The target is DNA-directed RNA polymerase subunit Rpo3 from Candidatus Pacearchaeota.

Target sequence: MKIEKLSKTEEKSSFIIYGITNSIANSIRRNLFEIQTLAIDSVEFYKNDSALYDEFIAQRLGLIPLKADLKTLSKKEDCSCNGKGCLKCAVSLKLKAKGPCIVYASELKGKGFEIIHPEMPIVLLSQDQELEFVAEAKLGNSKEHAKFNPGLIWFNSYPKAEISKDCNNCGECIKICPRKAISNQGNKIVIDEKKCDLCGACIETCNKLKEAIKITPSTEDFVFFVESFGQLSPEEIFILSIKILDEHLDELSKELKKQK

Starting binder: GRRKFDLSSPETQERLRQRLREMARGGMSLGDITDILTMSILDVFGDDDFDLDDDDDDNPLVRWLKRKRDRFYKNGSPEQVARFRRRFRRR

Co-folded model of the target and the binder:
Amino acid sequence: MKIEKLSKTEEKSSFIIYGITNSIANSIRRNLFEIQTLAIDSVEFYKNDSALYDEFIAQRLGLIPLKADLKTLSKKEDCSCNGKGCLKCAVSLKLKAKGPCIVYASELKGKGFEIIHPEMPIVLLSQDQELEFVAEAKLGNSKEHAKFNPGLIWFNSYPKAEISKDCNNCGECIKICPRKAISNQGNKIVIDEKKCDLCGACIETCNKLKEAIKITPSTEDFVFFVESFGQLSPEEIFILSIKILDEHLDELSKELKKQK
Amino acid sequence: GRRKFDLSSPETQERLRQRLREMARGGMSLGDITDILTMSILDVFGDDDFDLDDDDDDNPLVRWLKRKRDRFYKNGSPEQVARFRRRFRRR
């Protein structure tokens, strides 16, 4: 097993994993839905003079990305509720605003969290309109509600390219490749497997003349893409997906021992 | 929830064994696969994202990573352990 970095930004990461099964790759991708993040779960309104009624404002608040700080994460792990959210590990947020203004996410006050997008608007308040509420945030996962979703994990099979000796070096595959993955190097056609996306255009073009190109998806090598919505880094998302896989494998192993 | 498998029949047990074999490469335990995968990610990305040498780190994910690293060095093959020790010494 080997990992090769392709690209990395603050919000996105891509890399190749060599020597895993499709089942492990799918498990990692699906385990994203079990990653816990912090999101507003309930809101108590004291005043709302805005043009949006309480439920619409509460739905908007739930979609604001929150990052739990290290102390909140540590308390949650040690809590007797097993991280499900109780009064002792709940996160409280407060807001009080008076118009005329646009109320932004940055105006949420409290401890135990960070606002990822402080510029997100909540509601417009006209002159003399007031908004006051207390919100409670908890840790949850995407299976419970989409507001907890930390990002996306996607993978493709790594393309395995072969060019037969029947190739006449006509160059039509170079012209048609939308990824520009095919080049002429030393009078030989070469396919850059890391740029290829398995679209098949070069194979179709070549099949009309010589049938010299074969590109097959690997069963053991995969290109992974991880995108973050801000609560967690792409690397944290991927590691948490592996941690959940590790937990599932431990559970399965225990169940198999009971049956034996 | 469906977080646990309820093993009730021989057919269900055989399907679970087949999934375990599909999820693992032959000759390795499934725990070894997640160990190697975790260490491989840390080798590629770990310098920028995680500080495993901080004794006072209260981050639950970092605590889990430290436990995973320690288990890998205790139980991993000498060849695999030596490979990762060289890479982490440079970083």

All structures and shifts in binding described here are computed, not measured.

## Round 1: Thr34 and Trp64

The binder takes p.Thr34Glu and p.Trp64Tyr. Thr34, in helix 2, touches the target's Ile242 and Leu245 and hydrogen-bonds to Asp246; Trp64, in helix 3, rests on Ile239 and Lys243.

Swapped into the starting design, the pair severely impairs predicted binding and is dropped. No reliable pose emerges. A carboxylate beside Asp246 plausibly causes repulsion, though the smaller ring at 64 may contribute.

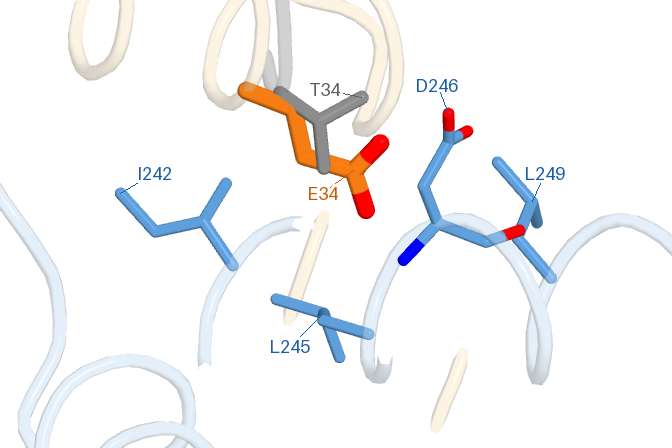
The p.Thr34Glu site near target Ile242, Leu245 and Asp246, with the old side chain gray, the new one orange and target residues blue. Each close-up shows one of several predicted models, with close polar atoms joined by dashes; a bond that most other predictions lack is treated as absent in the text.

## Round 2: Lys4 and Ile41

Next come p.Lys4Gly and p.Ile41Phe. Loop residue Lys4 has no lasting contact, while Ile41, in helix 2, sits against the target's Ile3, Phe15, Phe238 and Ile239.

The pair is expected to improve binding, and this becomes the working design. Phe41 keeps all four partners and adds Glu235; Gly4 stays uninvolved. The ring probably fills this hydrophobic patch better, although neither change is tested alone.

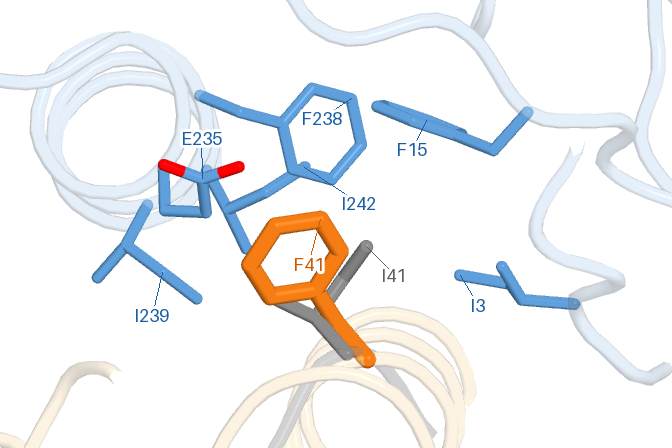
The p.Ile41Phe site among target Ile3, Phe15, Phe238 and Ile239.

## Round 3: Leu7 and Phe41

Here the changes are p.Leu7Asp and p.Phe41Pro. Leu7, in a loop, grazes the target's Glu255, and Phe41 occupies the patch around Phe15.

Our model estimates that they greatly diminish binding, so both are discarded. The binder cannot be placed with confidence. Proline likely disrupts helix 2 while vacating the patch, and Asp7 could repel Glu255.

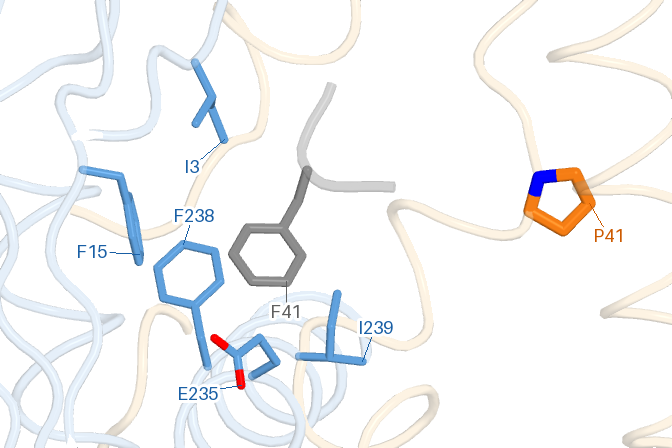
An overlay of p.Phe41Pro beside target Ile3, Phe15, Phe238 and Ile239.

## Round 4: Leu16 and Thr34

This round combines p.Leu16Met and p.Thr34Leu. Leu16, in helix 1, currently has no stable partner; Thr34 meets the target's Ile242 and Leu245 and hydrogen-bonds to Asp246.

Introduce both and what you get is better predicted binding, so both are kept. Met16 reaches target Leu252, and Leu34 lies against Leu245 and Asp246. The hydrogen bond is evidently dispensable, perhaps because added nonpolar contact at one or both sites outweighs it.

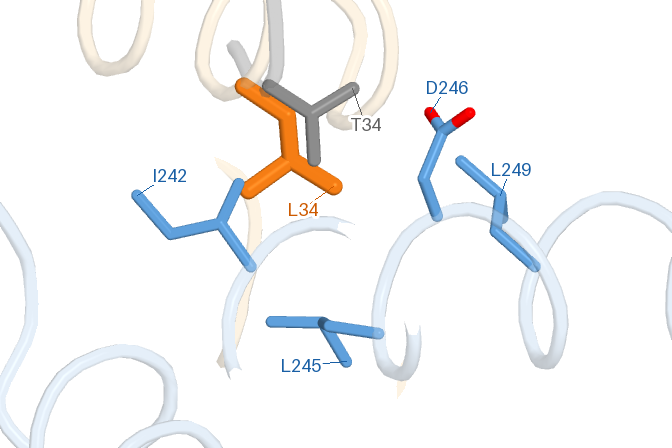
The p.Thr34Leu site beside target Ile242, Leu245, Asp246 and Leu249.

## Round 5: Phe5 and Arg25

Now we have p.Phe5Tyr and p.Arg25His. Loop residue Phe5 touches the target's Leu252. Arg25, in helix 1, forms a salt bridge with Glu220 and a hydrogen bond to the Gly19 backbone.

In the working design, these changes hardly alter predicted binding and are not adopted. Tyr5 loses steady contact, and His25 settles against target Thr21 and Glu220. Either the old interactions matter little or the new packing compensates.

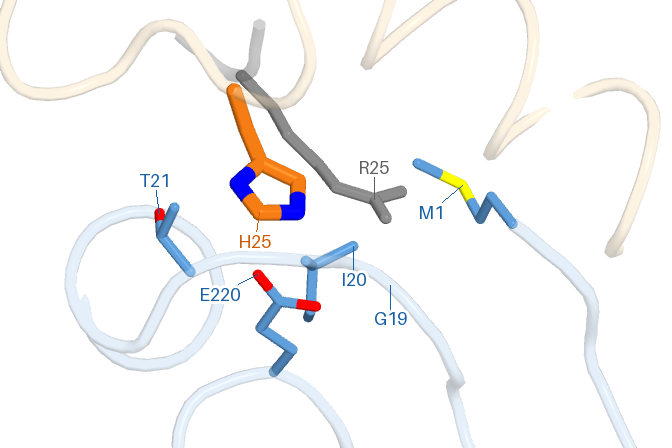
The p.Arg25His site near target Gly19, Thr21 and Glu220.

## Round 6: Leu37 and Leu65

The changes are p.Leu37Phe and p.Leu65Ser. Leu37, in helix 2, nestles among the target's Met1, Ile17 and Ile242, while Leu65, in helix 3, covers Ile239.

Together they are expected to weaken binding sharply, and both leucines stay. There is no dependable pose to inspect. Phenylalanine may crowd its site, serine may leave Ile239 poorly covered, or both.

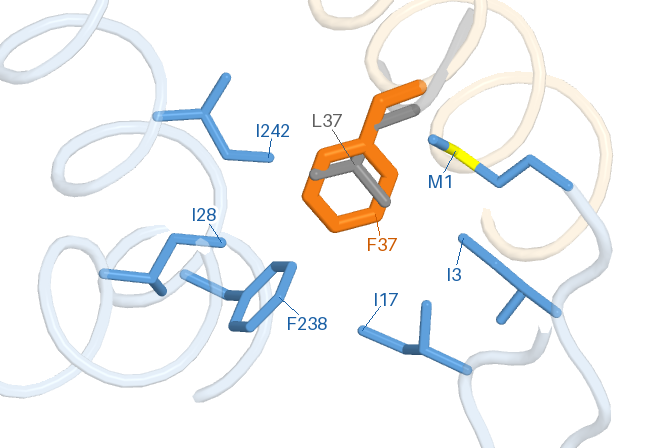
The p.Leu37Phe site among target Met1, Ile17 and Ile242.

## Round 7: Leu7 and Arg19

This pair is p.Leu7Ala and p.Arg19Met. Leu7 now leans on the target's Leu256 and Gln259; Arg19, in helix 1, has no consistent contact.

Our model estimates that binding improves, and both join the working design. The pose shifts: Ala7 only brushes target Glu251, while Met19 meets Ser23 and Ile24. The binder's Thr12 gains His248 and its Met16 gains Leu245, though Arg25 loses its salt bridge. Helix 1 seems better seated, but either change could be responsible.

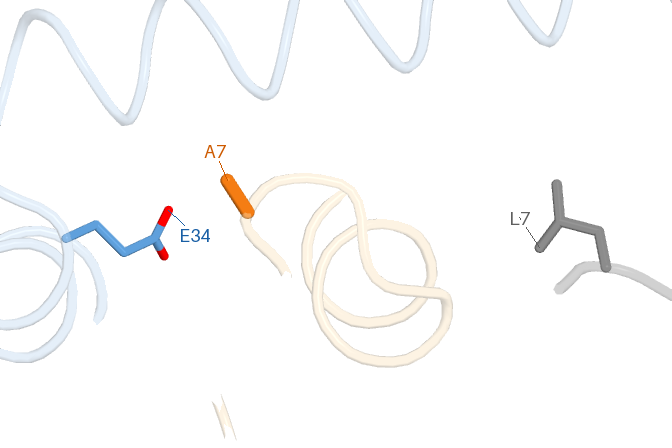
An overlay of p.Leu7Ala, with target Glu34 drawn.

## Round 8: Ile36 and Trp64

Here p.Ile36Asp accompanies p.Trp64Tyr. Ile36, in helix 2, touches the target's Met1, and Trp64 lies across Lys243 and Asp246.

Make these changes and predicted binding declines, so neither is retained. Tyr64 adds contact with target Ile239 and a hydrogen bond to Asp246, but Asp36 scarcely reaches Met1, and helix 1 loses contacts with Leu245, His248 and Leu252. The new bond apparently cannot repay the lost packing.

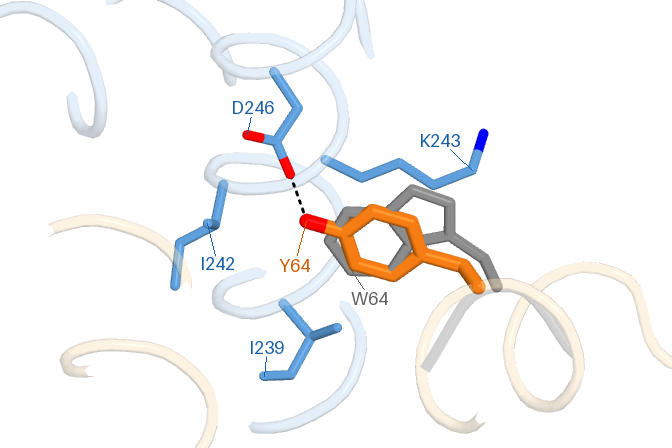
The p.Trp64Tyr site beside target Ile239, Lys243 and Asp246.

## Round 9: Trp64 and Lys68

This time p.Trp64Tyr comes with p.Lys68Gln. Both positions are in helix 3, where Trp64 covers the target's Lys243 and Asp246, and Lys68 forms a salt bridge with Asp246.

Placed in the working design, they badly impair predicted binding and are set aside. No trustworthy pose results. Losing the salt bridge is a plausible cause. Tyr64 has also appeared in three poorer variants, though never alone.

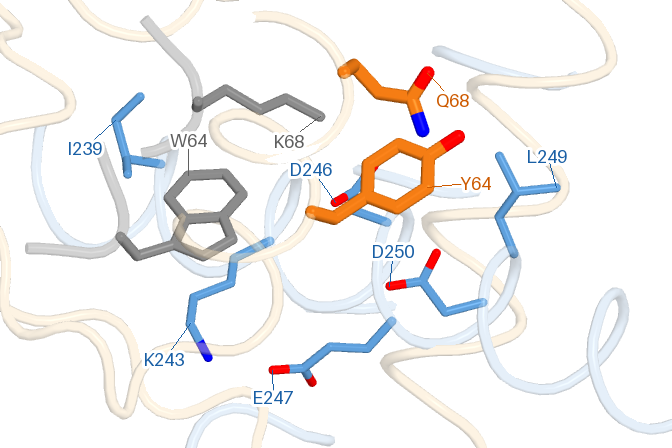
An overlay of p.Trp64Tyr and p.Lys68Gln near target Lys243 and Asp246.

## Round 10: Leu20 and Leu61

We turn to p.Leu20Glu and p.Leu61Val. Leu20, in helix 1, meets the target's Leu249 and Leu252; Leu61, in helix 3, meets Glu236, Ile239 and Leu240.

The pair is expected to weaken binding and is not carried forward. Glu20 holds neither target leucine, and Val61 loses Glu236. A charge facing two leucines is the likelier culprit, though the shorter valine may also cost something.

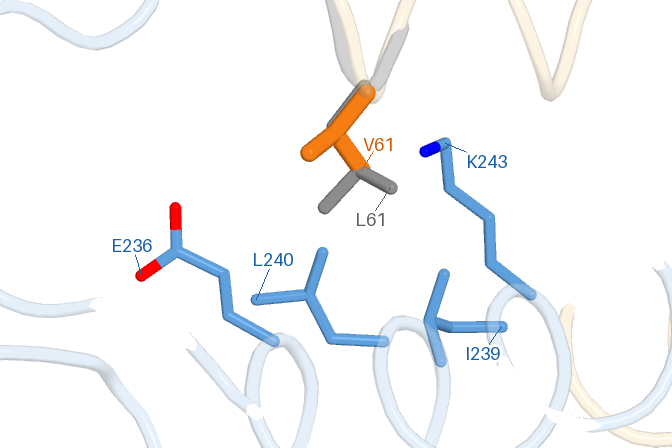
The p.Leu61Val site beside target Glu236, Ile239 and Leu240.

## Round 11: Ile33 and Phe45

Both p.Ile33Val and p.Phe45Met fall in helix 2. Ile33 skims the target's Met1 and Ile24, while Phe45 contacts Lys5, Lys8, Phe15 and Glu235.

Our model estimates essentially unchanged binding, so the working design stands. Val33 remains marginal. Met45 keeps all but Glu235 and makes a backbone hydrogen bond with Lys8, suggesting that a flexible nonpolar chain can replace the ring.

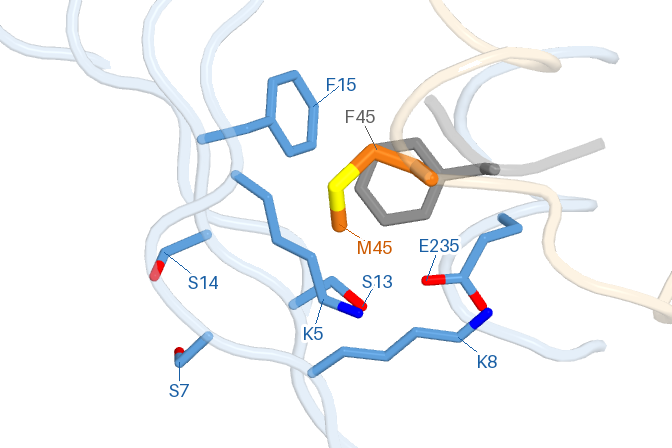
The p.Phe45Met site near target Lys5, Lys8, Phe15 and Glu235.

## Round 12: Gln13 and Asp49

Next are p.Gln13Ile and p.Asp49Pro. Gln13, in helix 1, lightly touches the target's Leu252 and Glu255. Asp49, ending helix 2, forms a salt bridge with Lys8 but also lies near the like-charged Glu235.

Introduce these and you get a steep fall in predicted binding; both are dropped. The pose moves, neither new residue holds a contact, and helix 1 loses packing against target His248 and Leu252. Proline removes the salt bridge and may distort the helix end, though Ile13 could share the blame.

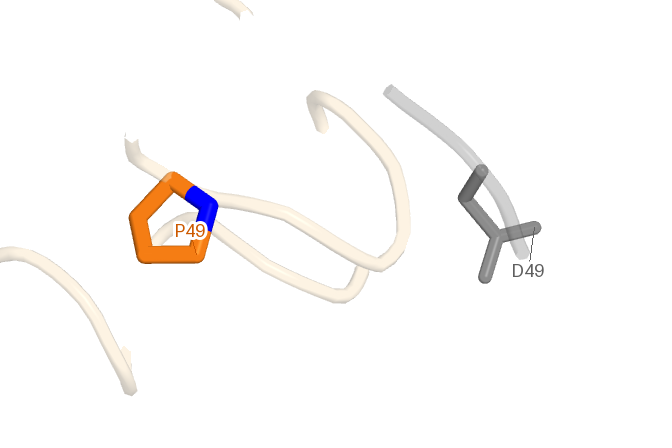
An overlay of p.Asp49Pro, with no target residue close enough to draw.

## Round 13: Arg15 and Phe45

This round pairs p.Arg15Asp with p.Phe45Tyr. Arg15, in helix 1, sits against the target's like-charged Arg30, and Phe45 touches Lys5, Lys8, Phe15 and Glu235.

Swapped into the working design, they impair predicted binding and are not kept. Yet Asp15 forms a salt bridge with target Arg30, and Tyr45 adds a hydrogen bond to Ser13. The binder's Asp48 does lose its bridge to Lys5, but the contacts do not readily explain the decline.

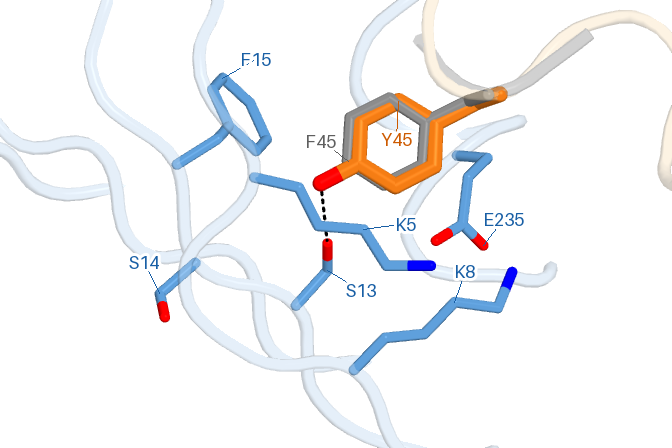
The p.Phe45Tyr site near target Lys5, Lys8, Ser13 and Phe15.

## Round 14: Leu34 and Phe50

The changes are p.Leu34Tyr and p.Phe50Val. Leu34 rests on the target's Leu245 and Asp246; Phe50, in the loop after helix 2, covers Glu235, Glu236 and Ile239.

They are expected to weaken binding greatly and are discarded. Tyr34 additionally reaches target Leu249, but Val50 loses steady contact, and the pose shifts, pulling the binder's Thr12 and Met16 off His248. Tyrosine may be too bulky here, and valine too short.

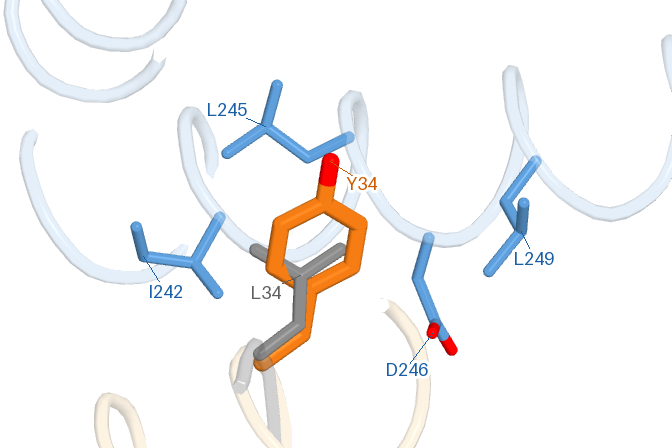
The p.Leu34Tyr site beside target Leu245, Asp246 and Leu249.

## The resulting design

The best design is the one from round 7, carrying p.Lys4Gly, p.Leu7Ala, p.Leu16Met, p.Arg19Met, p.Thr34Leu and p.Ile41Phe. It is predicted to bind far better than the start, with a confidently modelled interface.

Final sequence: GRRGFDASSPETQERMRQMLREMARGGMSLGDILDILTMSFLDVFGDDDFDLDDDDDDNPLVRWLKRKRDRFYKNGSPEQVARFRRRFRRR

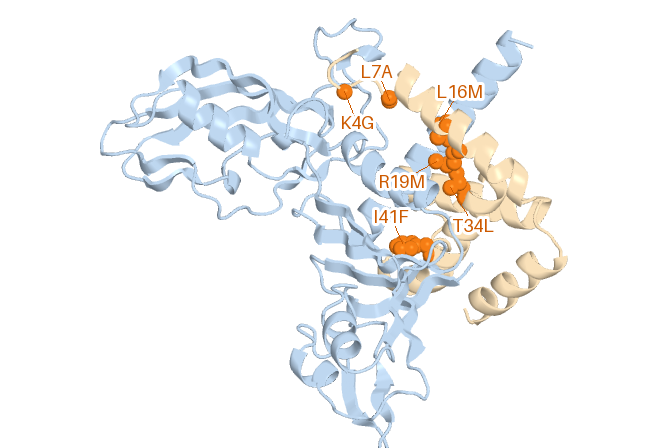
The whole final complex, with the target pale blue, the binder pale orange and side chains that differ from the start as orange spheres.

## What this target wants

The predictions favor nonpolar coverage of the target's helix from Glu235 to Leu252 and the neighboring Ile3, Phe15 and Ile17. On the binder, that means an aromatic Phe41, medium-sized leucines at 34 and 37, and phenylalanine or methionine at 45. Phe50, Leu61 and Leu65 surround target Ile239, while in helix 1, Met16 and Leu20 cover Leu249 and Met19 meets Ile24. Trp64 and a positive Lys68 beside target Asp246 appear worth keeping, as does Asp49 by Lys8.

The predictions disfavor acids at binder positions 20, 34 and 36, proline in helix 2, bulky rings at 34 or 37, and smaller residues around target Ile239. Added hydrogen bonds or salt bridges do not guarantee a gain. Since changes always come in pairs, each single-position preference remains an inference.